Scientist: The target is a PH domain-containing protein from Actinomycetes.

Target sequence: MRLYLVKDEEERLVWVAALAHETMYAYVANTGKFHDNNALRNDFYMVRRFTYEEIGPAEARRLIGQGIGTLNETDHPNALVKWRADPKPLAPADVLSMAAGSNG

Starting nanobody, numbered sequentially along the chain: EVQLVESGGGLVQPGGSLRLSCAASGFTFSSYSMSWVRQAPGKGLEWVATIIKDGSNTYYVDSVKGRFTISRDNAKKSLYLQMNSLRAEDTAVYYCARYAATIESILQDNLFDHRGQGTLVTVSS

The predicted pose of the binder on its target:
């Protein structure tokens, strides 16, 4: 499992993402979980309108602790409803453990 | 107002060729990567191909590689799909779509913020 810091076109830090095989997950601080997102996965493999900087588990833990991936509840209510209903989220401890093992 | 108008669809025999066109208006065409997506009868949308805003790179779904060619003319604000060696499984409505990977695109799990009305391609013997 490989970890990425995702930045927008204005270089703002937007998400911590995890790539396992060809499935990409974004950490959503509002839920405290990683969620599968096909749009982000497809951008990573095609156009890369976002910037993807590969990071280690320690840096990913630090960024998550700083609140990277927090959405404004007023601005994005429909997305948060959808992510809170996700039947297969990943716990950050599991993601970070798998990424550390991958480097091992 | 963003407008995308597809044309060039029709009925063609297997092994035949068609060239689809898309006329763009209402936005700075040269600032956007563009895609073709298709919808077969009774199925969901399938991404077919993407071309970078300056034409420097192209990407294709595996099922069309070597048969389809995406291209663009930024001066004419036009997107094209040359389809060769057509097969029955290529039968679909083909849509021109504007690539927009923004924060909102990711939130909606949809890289395309606009598409046209579509043009029907039927591949039948």
């Amino acid at each position: 499992m490989r970890l990425y810091l995702v930045k927008d076109e204005e270089e703002r830090l937007v998400w911590v993402a995890a790539l396992a095989h060809e499935t990409m997950y974004a950490y959503v601080a509002n839920t405290g979980k990683f969620h599968d997102n096909n749009a982000l996965r497809n951008d990573f493999y095609m156009v890369r309108r976002f910037t993807y900087e590969e990071i280690g588990p320690a840096e990913a833990r630090r960024l998550i602790g700083q609140g990277i991936g927090t959405l404004n509840e007023t601005d994005h209510p429909n997305a948060l409803v959808k992510w809170r209903a996700d039947p297969k989220p990943l716990a950050p401890a599991d993601v970070l453990s798998m990424a550390a093992g991958s480097n091992g | 107002e963003v407008q995308l108008v597809e044309s060039g669809g029709g009925l063609v025999q297997p092994g035949g060729s068609l060239r689809l066109s898309c006329a763009a208006s209402g936005f700075t065409f040269s600032s956007y990567s563009m895609s073709w997506v298709r919808q077969a009868p009774g199925k969901g949308l399938e991404w077919v191909a993407t071309i970078i805003k300056d034409g420097s790179n192209t990407y294709y779904v595996d099922s069309v590689k070597g048969r389809f060619t995406i291209s663009r003319d930024n001066a004419k604000k036009s997107l094209y799909l040359q389809m060769n060696s057509l097969r029955a499984e290529d039968t679909a409505v083909y849509y021109c779509a504007r690539y927009a990977a923004t924060i909102e695109s990711i939130l909606q799990d949809n890289l395309f913020d606009h598409r046209g009305q579509g043009t029907l391609v039927t591949v039948s013997s």

All structures and binding effects here come from computation rather than measurement.

Is the variant with Ser33 to Asp, in the binder's CDR1, worth pursuing?

Colleague: Yes, it is predicted to bind better and becomes the template. Serine only grazes target Val47, whereas aspartate forms a salt bridge with target Arg49. That charge pairing probably explains the gain, even though binder Lys53 now lies near the same positive arginine.

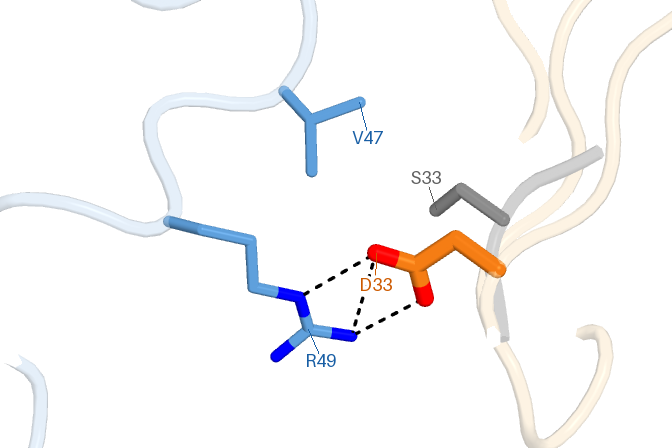
Ser33 to Asp beside target Val47 and Arg49, with the old side chain gray, the new one orange and target residues blue. These views use one predicted model apiece and draw its polar contacts as dashes; the text counts only contacts that most of the models share.

Scientist: Describe the change in predicted affinity from Tyr59 to Asp, in CDR2.

Colleague: Predicted affinity falls. The tyrosine rests against target Met46 and Val47, while aspartate scarcely reaches target Tyr45 and Met46. A short, charged side chain seems a poor cover for this hydrophobic patch.

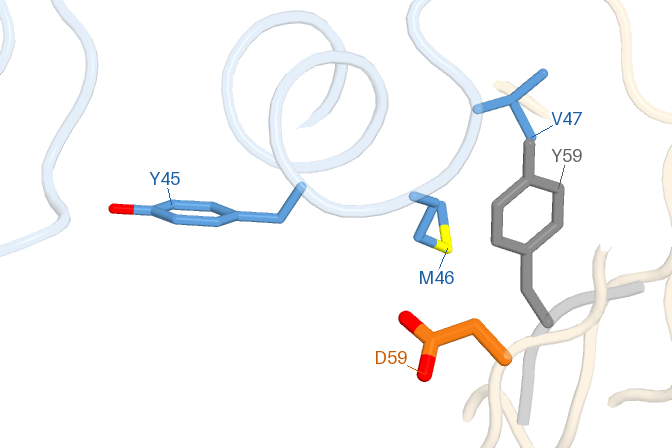
Tyr59 to Asp, with target Tyr45, Met46 and Val47.

Scientist: Is Tyr59 to Gly, with Ile106 to Leu in CDR3, better, worse or the same as the template?

Colleague: Far worse in the prediction, with no reliable bound arrangement. Glycine removes the ring covering target Met46 and Val47. Leucine reshapes a side chain fitted against target Trp15, Ala39, Leu40 and Phe50. Either mutation could be responsible.

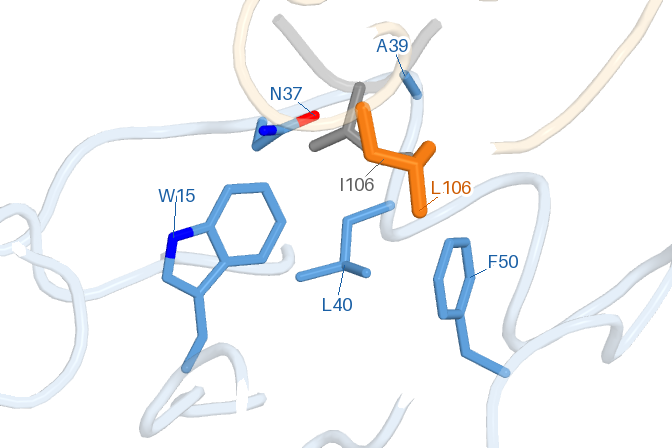
Ile106 to Leu, with target Trp15, Asn37, Ala39, Leu40 and Phe50.

Scientist: Would you keep or drop Tyr99 to Gly with Asp109 to Glu, both in CDR3?

Colleague: Drop it; predicted binding suffers badly, and the binder cannot be placed with confidence. In the template, Tyr99 hydrogen-bonds to target Asp43, and Asp109 to the backbone of target Asn38 and Ala39. Glycine cannot make the former bond and glutamate may overreach the latter, but their effects aren't separable.

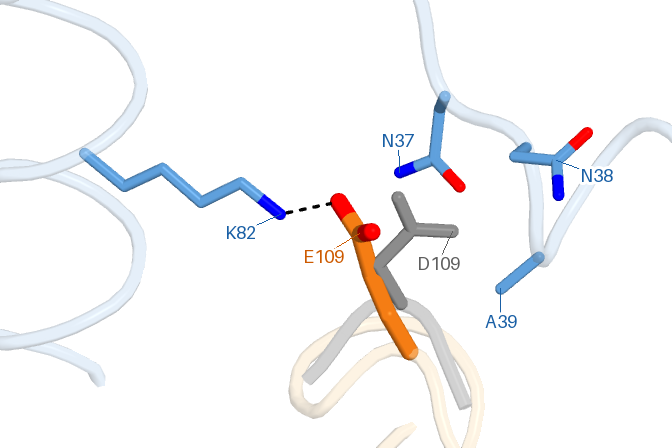
Asp109 to Glu, with target Asn37, Asn38, Ala39 and Lys82.

Scientist: Is Tyr99 to Arg, on its own, worth pursuing?

Colleague: No, it is expected to bind much worse, and no dependable complex emerges. Arginine could in principle pair with target Asp43, but tyrosine combines its hydrogen bond with a ring lying against target Met46 and Val47. A positive charge near target Arg49 may also be unwelcome.

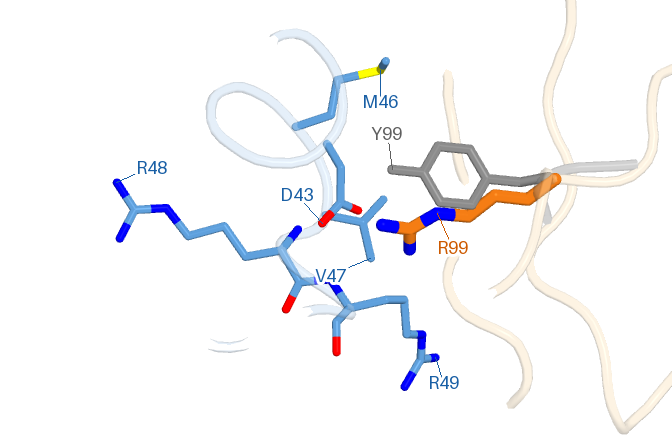
Tyr99 to Arg, laid onto the template's pose, with target Asp43, Met46, Val47, Arg48 and Arg49.

Scientist: How does affinity change with Ile103 to Met and Asn110 to Leu, in CDR3?

Colleague: Predicted affinity falls steeply, leaving the binding geometry uncertain. Binder Ile103 sits against target Val14 and Trp15, while Asn110 only brushes target Ala39. That makes the flexible methionine a tempting suspect, but neither mutation is tested alone.

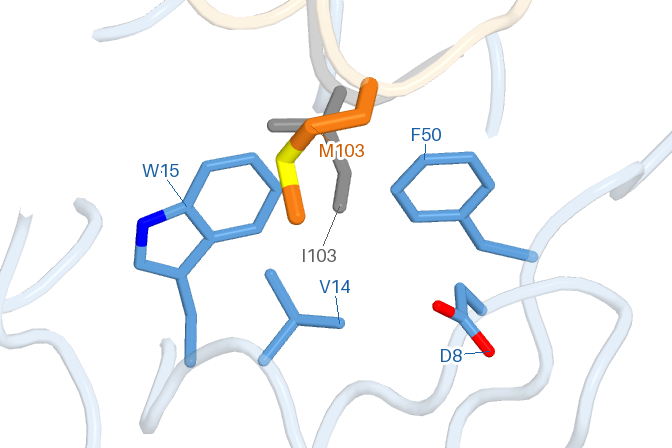
Ile103 to Met, with target Asp8, Val14, Trp15 and Phe50.

Scientist: Is Leu107 to Asp, in CDR3, better, worse or the same?

Colleague: Much worse, as modelled, with no convincing placement. The leucine nestles among target Leu71, His76, Ala79 and Trp83. Burying a carboxylate in that largely nonpolar pocket would probably strip away its water with little compensation.

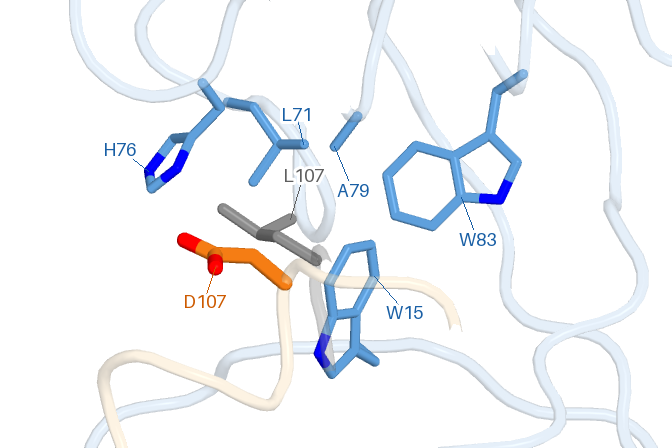
Leu107 to Asp, with target Trp15, Leu71, His76, Ala79 and Trp83.

Scientist: Would you keep or drop Ala101 to Pro, in CDR3?

Colleague: Drop it; computed binding weakens. Alanine touches target Arg49 and Phe50, and proline retains only Arg49, although binder Ile103 gains contact with target Asp8. Proline's constrained backbone may suit this stretch of loop less well.

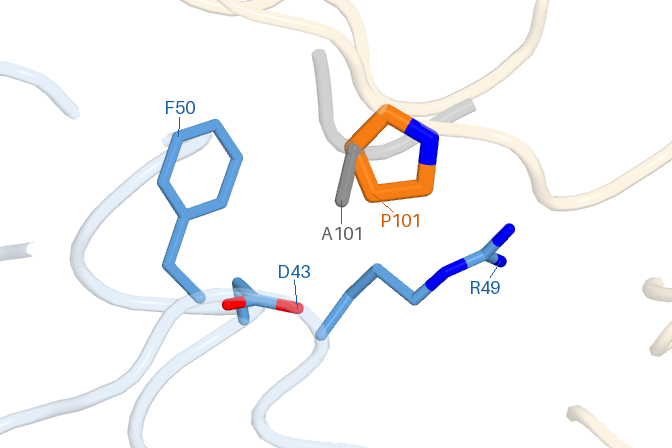
Ala101 to Pro, with target Asp43, Arg49 and Phe50.

Scientist: Is Asp33 to Ile, in CDR1, worth pursuing?

Colleague: No, predicted binding is far weaker, without a trustworthy bound structure. Isoleucine cannot form the salt bridge to target Arg49. Since aspartate also beats serine here, the negative charge appears to be what matters.

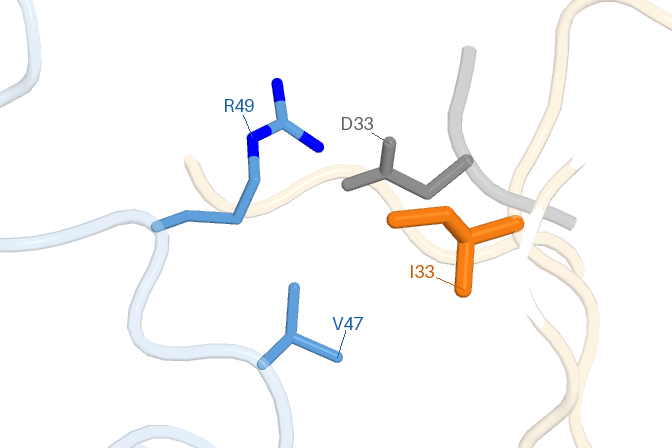
Asp33 to Ile, with target Val47 and Arg49.

Scientist: Describe the effect of Tyr59 to Phe in CDR2 together with Ser105 to Leu in CDR3.

Colleague: Predicted affinity rises, and both mutations enter the template. Phenylalanine stays against target Met46 but loses Val47. Serine skims target Ala39, while leucine has no consistent target partner. Elsewhere, the backbone of binder Ala100 gains a hydrogen bond to target Arg49, binder Lys53 no longer sits near that arginine, and binder Ile103 meets target Phe50. These indirect shifts may explain the gain, which neither mutation can claim alone.

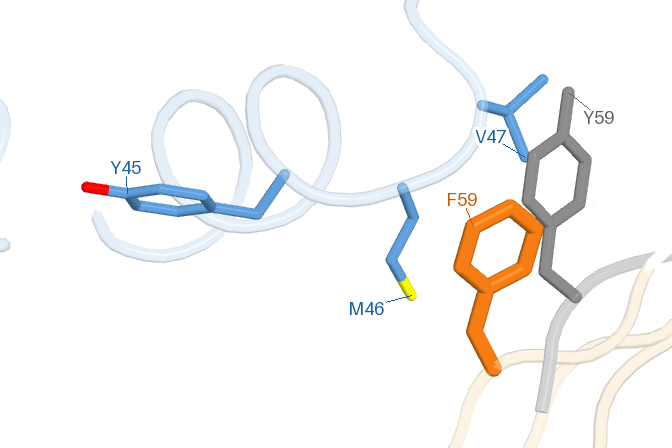
Tyr59 to Phe, with target Tyr45, Met46 and Val47.

Scientist: Is Phe59 to Leu better, worse or the same as this template?

Colleague: Worse, by prediction. Leucine keeps target Met46 and adds target Arg41, Asn42 and Tyr45, but binder Ile52 loses target Val47. Touching more residues need not mean fitting better, and a flat ring may seat CDR2 more comfortably.

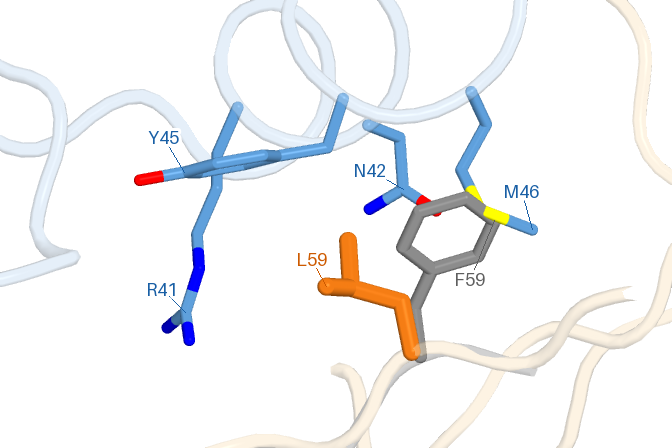
Phe59 to Leu, with the old binder laid onto the new pose, beside target Arg41, Asn42, Tyr45 and Met46.

Scientist: Would you keep or drop Leu107 to Arg with Leu111 to Gly, in CDR3?

Colleague: Drop it; modelled binding suffers greatly, and the binder's position is unresolved. Arginine would bring charge among target Trp15, Leu71, His76 and Trp83, while glycine removes the side chain touching target Ala39. Both are plausible costs.

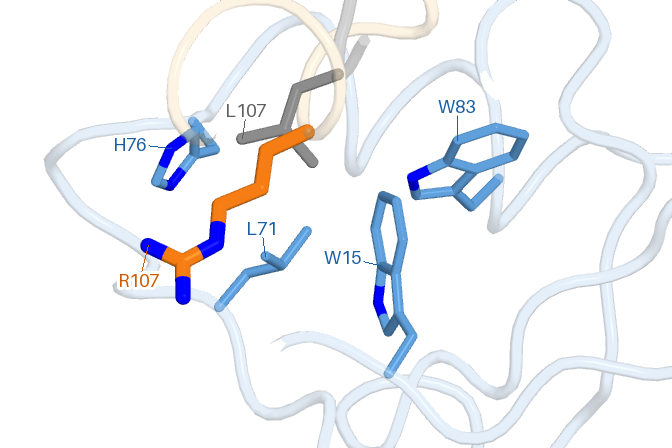
Leu107 to Arg, with target Trp15, Leu71, His76 and Trp83.

Scientist: Is Ala101 to Thr worth pursuing?

Colleague: No, it is predicted to bind far worse. Threonine keeps alanine's contact with target Arg49 and adds Phe50. However, binder Ala100 loses its backbone hydrogen bond to that arginine, and binder Lys53 is close to it again. The branched side chain may distort the loop.

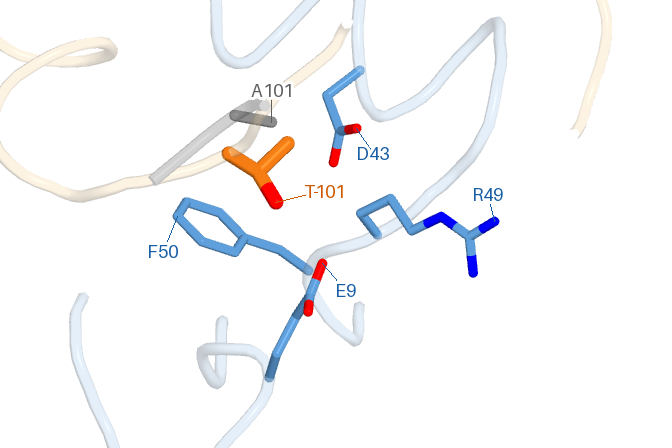
Ala101 to Thr, with target Glu9, Asp43, Arg49 and Phe50.

Scientist: What happens to affinity with Ala100 to Asp, in CDR3?

Colleague: Predicted affinity drops sharply, and no credible complex results. An acid near target Arg49 sounds attractive, but alanine bonds to it through the backbone, which needs no charged side chain. The contacts don't explain a loss this large.

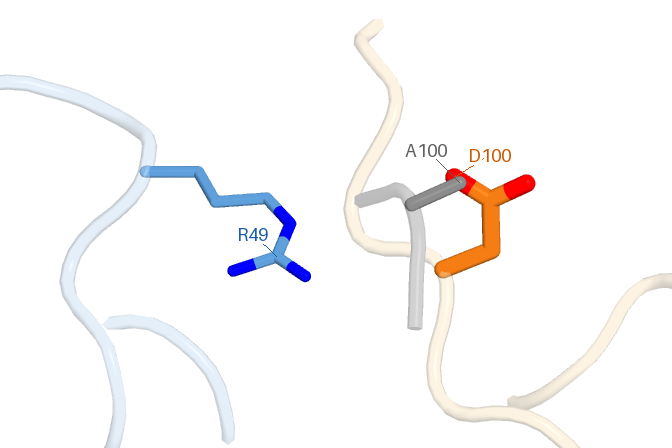
Ala100 to Asp, with target Arg49.

Scientist: Is Ala101 to Ile with Asp109 to Arg better, worse or the same?

Colleague: Far worse, as computed, with no well-defined docking. Isoleucine adds branched bulk beside target Arg49. Arginine cannot accept the hydrogen bonds that aspartate takes from the backbone of target Asn38 and Ala39, at the start of a helix, where negative charge is generally favored. Either could do the damage.

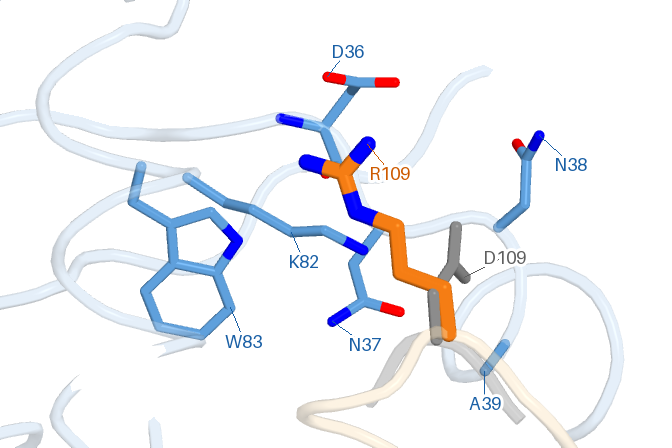
Asp109 to Arg, with target Asp36, Asn37, Asn38, Ala39, Lys82 and Trp83.

Scientist: Would you keep or drop Ile103 to Phe?

Colleague: Keep it; predicted binding improves, so this becomes the template. Phenylalanine retains target Val14 and Trp15, gives up Phe50 and reaches Asp8 and Leu71, while its backbone hydrogen-bonds to target Glu9. Binder Thr102 also meets that glutamate, though binder Ile106 loses target Ala39. The broad ring seems to span this surface better.

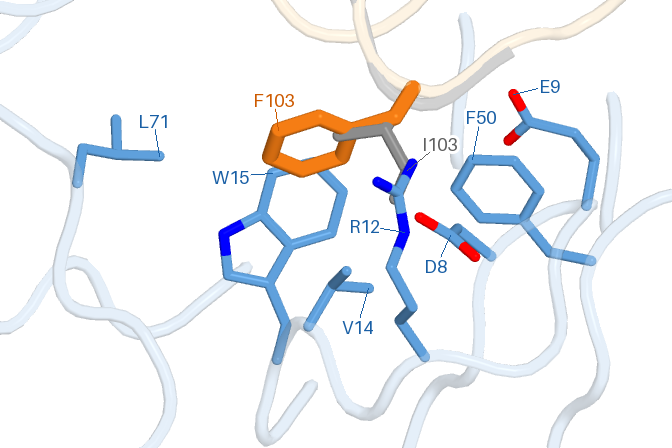
Ile103 to Phe, with target Asp8, Glu9, Val14, Trp15, Phe50 and Leu71.

Scientist: On this template, is Ala101 to Thr worth pursuing?

Colleague: No, expected binding is again far worse. Threonine adds target Phe50 to alanine's Arg49 contact, and binder Ile106 and Leu111 pick up target Ala39 and Asn42, respectively. Yet the backbone bond from binder Ala100 to target Arg49 disappears again, suggesting that it matters more than the added packing.

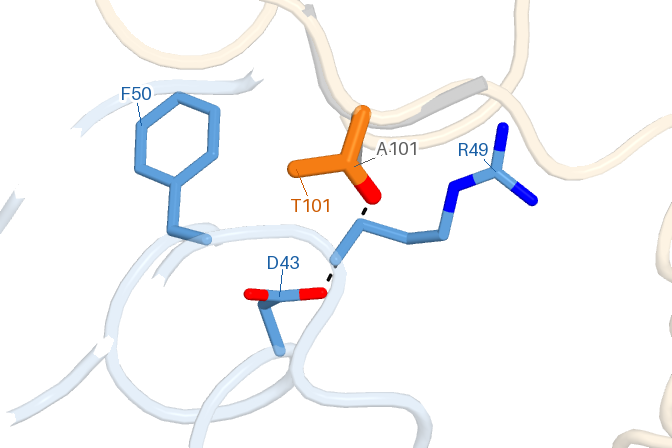
Ala101 to Thr, with target Asp43, Arg49 and Phe50.

Scientist: Describe the change in affinity from Ala101 to Leu.

Colleague: Predicted affinity falls, though less than with threonine. Leucine touches target Asp43 and Phe50 as well as Arg49, but binder Ala100 loses its backbone bond, and binder Asp109 loses a salt bridge with target Lys82. Size alone can't explain why threonine fares worse; branching next to the backbone may be especially awkward.

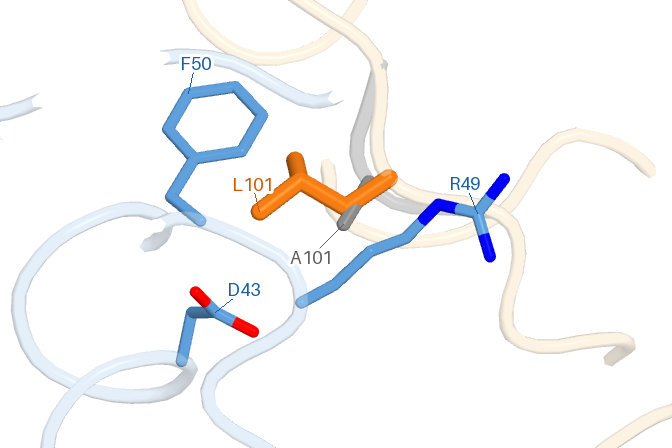
Ala101 to Leu, with target Asp43, Arg49 and Phe50.

Scientist: Is Leu107 to Val with Leu111 to Arg better, worse or the same?

Colleague: Much worse in the prediction. Valine keeps leucine's partners, target Trp15, Leu71, His76 and Trp83, and arginine touches target Asn42 as well as Ala39. But binder Tyr99 loses target Met46, binder Ala100 its bond to target Arg49, and binder Thr102 its contact with target Glu9. The pair seems to unsettle CDR3 more widely, and the blame can't be divided.

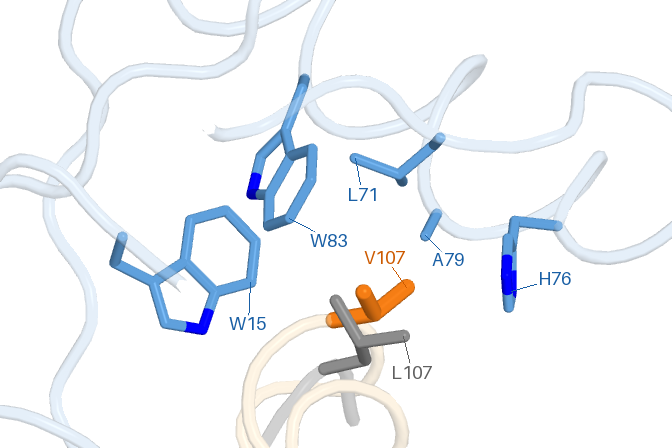
Leu107 to Val, with target Trp15, Leu71, His76, Ala79 and Trp83.

Scientist: Which design is best overall?

Colleague: The one carrying Ser33 to Asp, Tyr59 to Phe, Ile103 to Phe and Ser105 to Leu. It is predicted to bind far better than the start, with a confidently modelled interface.

Its sequence: EVQLVESGGGLVQPGGSLRLSCAASGFTFSSYDMSWVRQAPGKGLEWVATIIKDGSNTFYVDSVKGRFTISRDNAKKSLYLQMNSLRAEDTAVYYCARYAATFELILQDNLFDHRGQGTLVTVSS

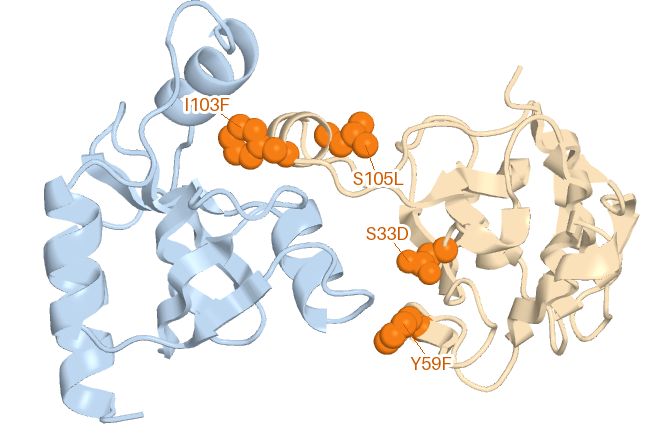
The whole final complex, with the target pale blue, the binder pale orange and side chains that differ from the start as orange spheres.

Scientist: What does this target want from a binder?

Colleague: The predictions favor an interface carried mainly by CDR3. Binder Phe103, Ile106 and Leu107 surround target Trp15 and cover the hydrophobic surface nearby. An aromatic residue at binder position 59 joins framework Trp47 against target Met46, while binder Ile52 covers target Val47.

They also favor well-placed polar partners. Target Arg49 takes an acid at binder position 33 and a backbone bond from Ala100. Target Asp43 pairs with binder Tyr99, and binder Asp109 serves both target Lys82 and the helix beginning at Asn38.

Alanine is preferred at binder positions 100 and 101. Avoid aspartate at 59, 100 or 107, arginine at 99, isoleucine at 33, and proline, branching or bulk at 101. The case for preserving 106, 109 and 111 is less certain, because they change only alongside other mutations. Throughout, extra contacts alone are no guarantee of better predicted binding.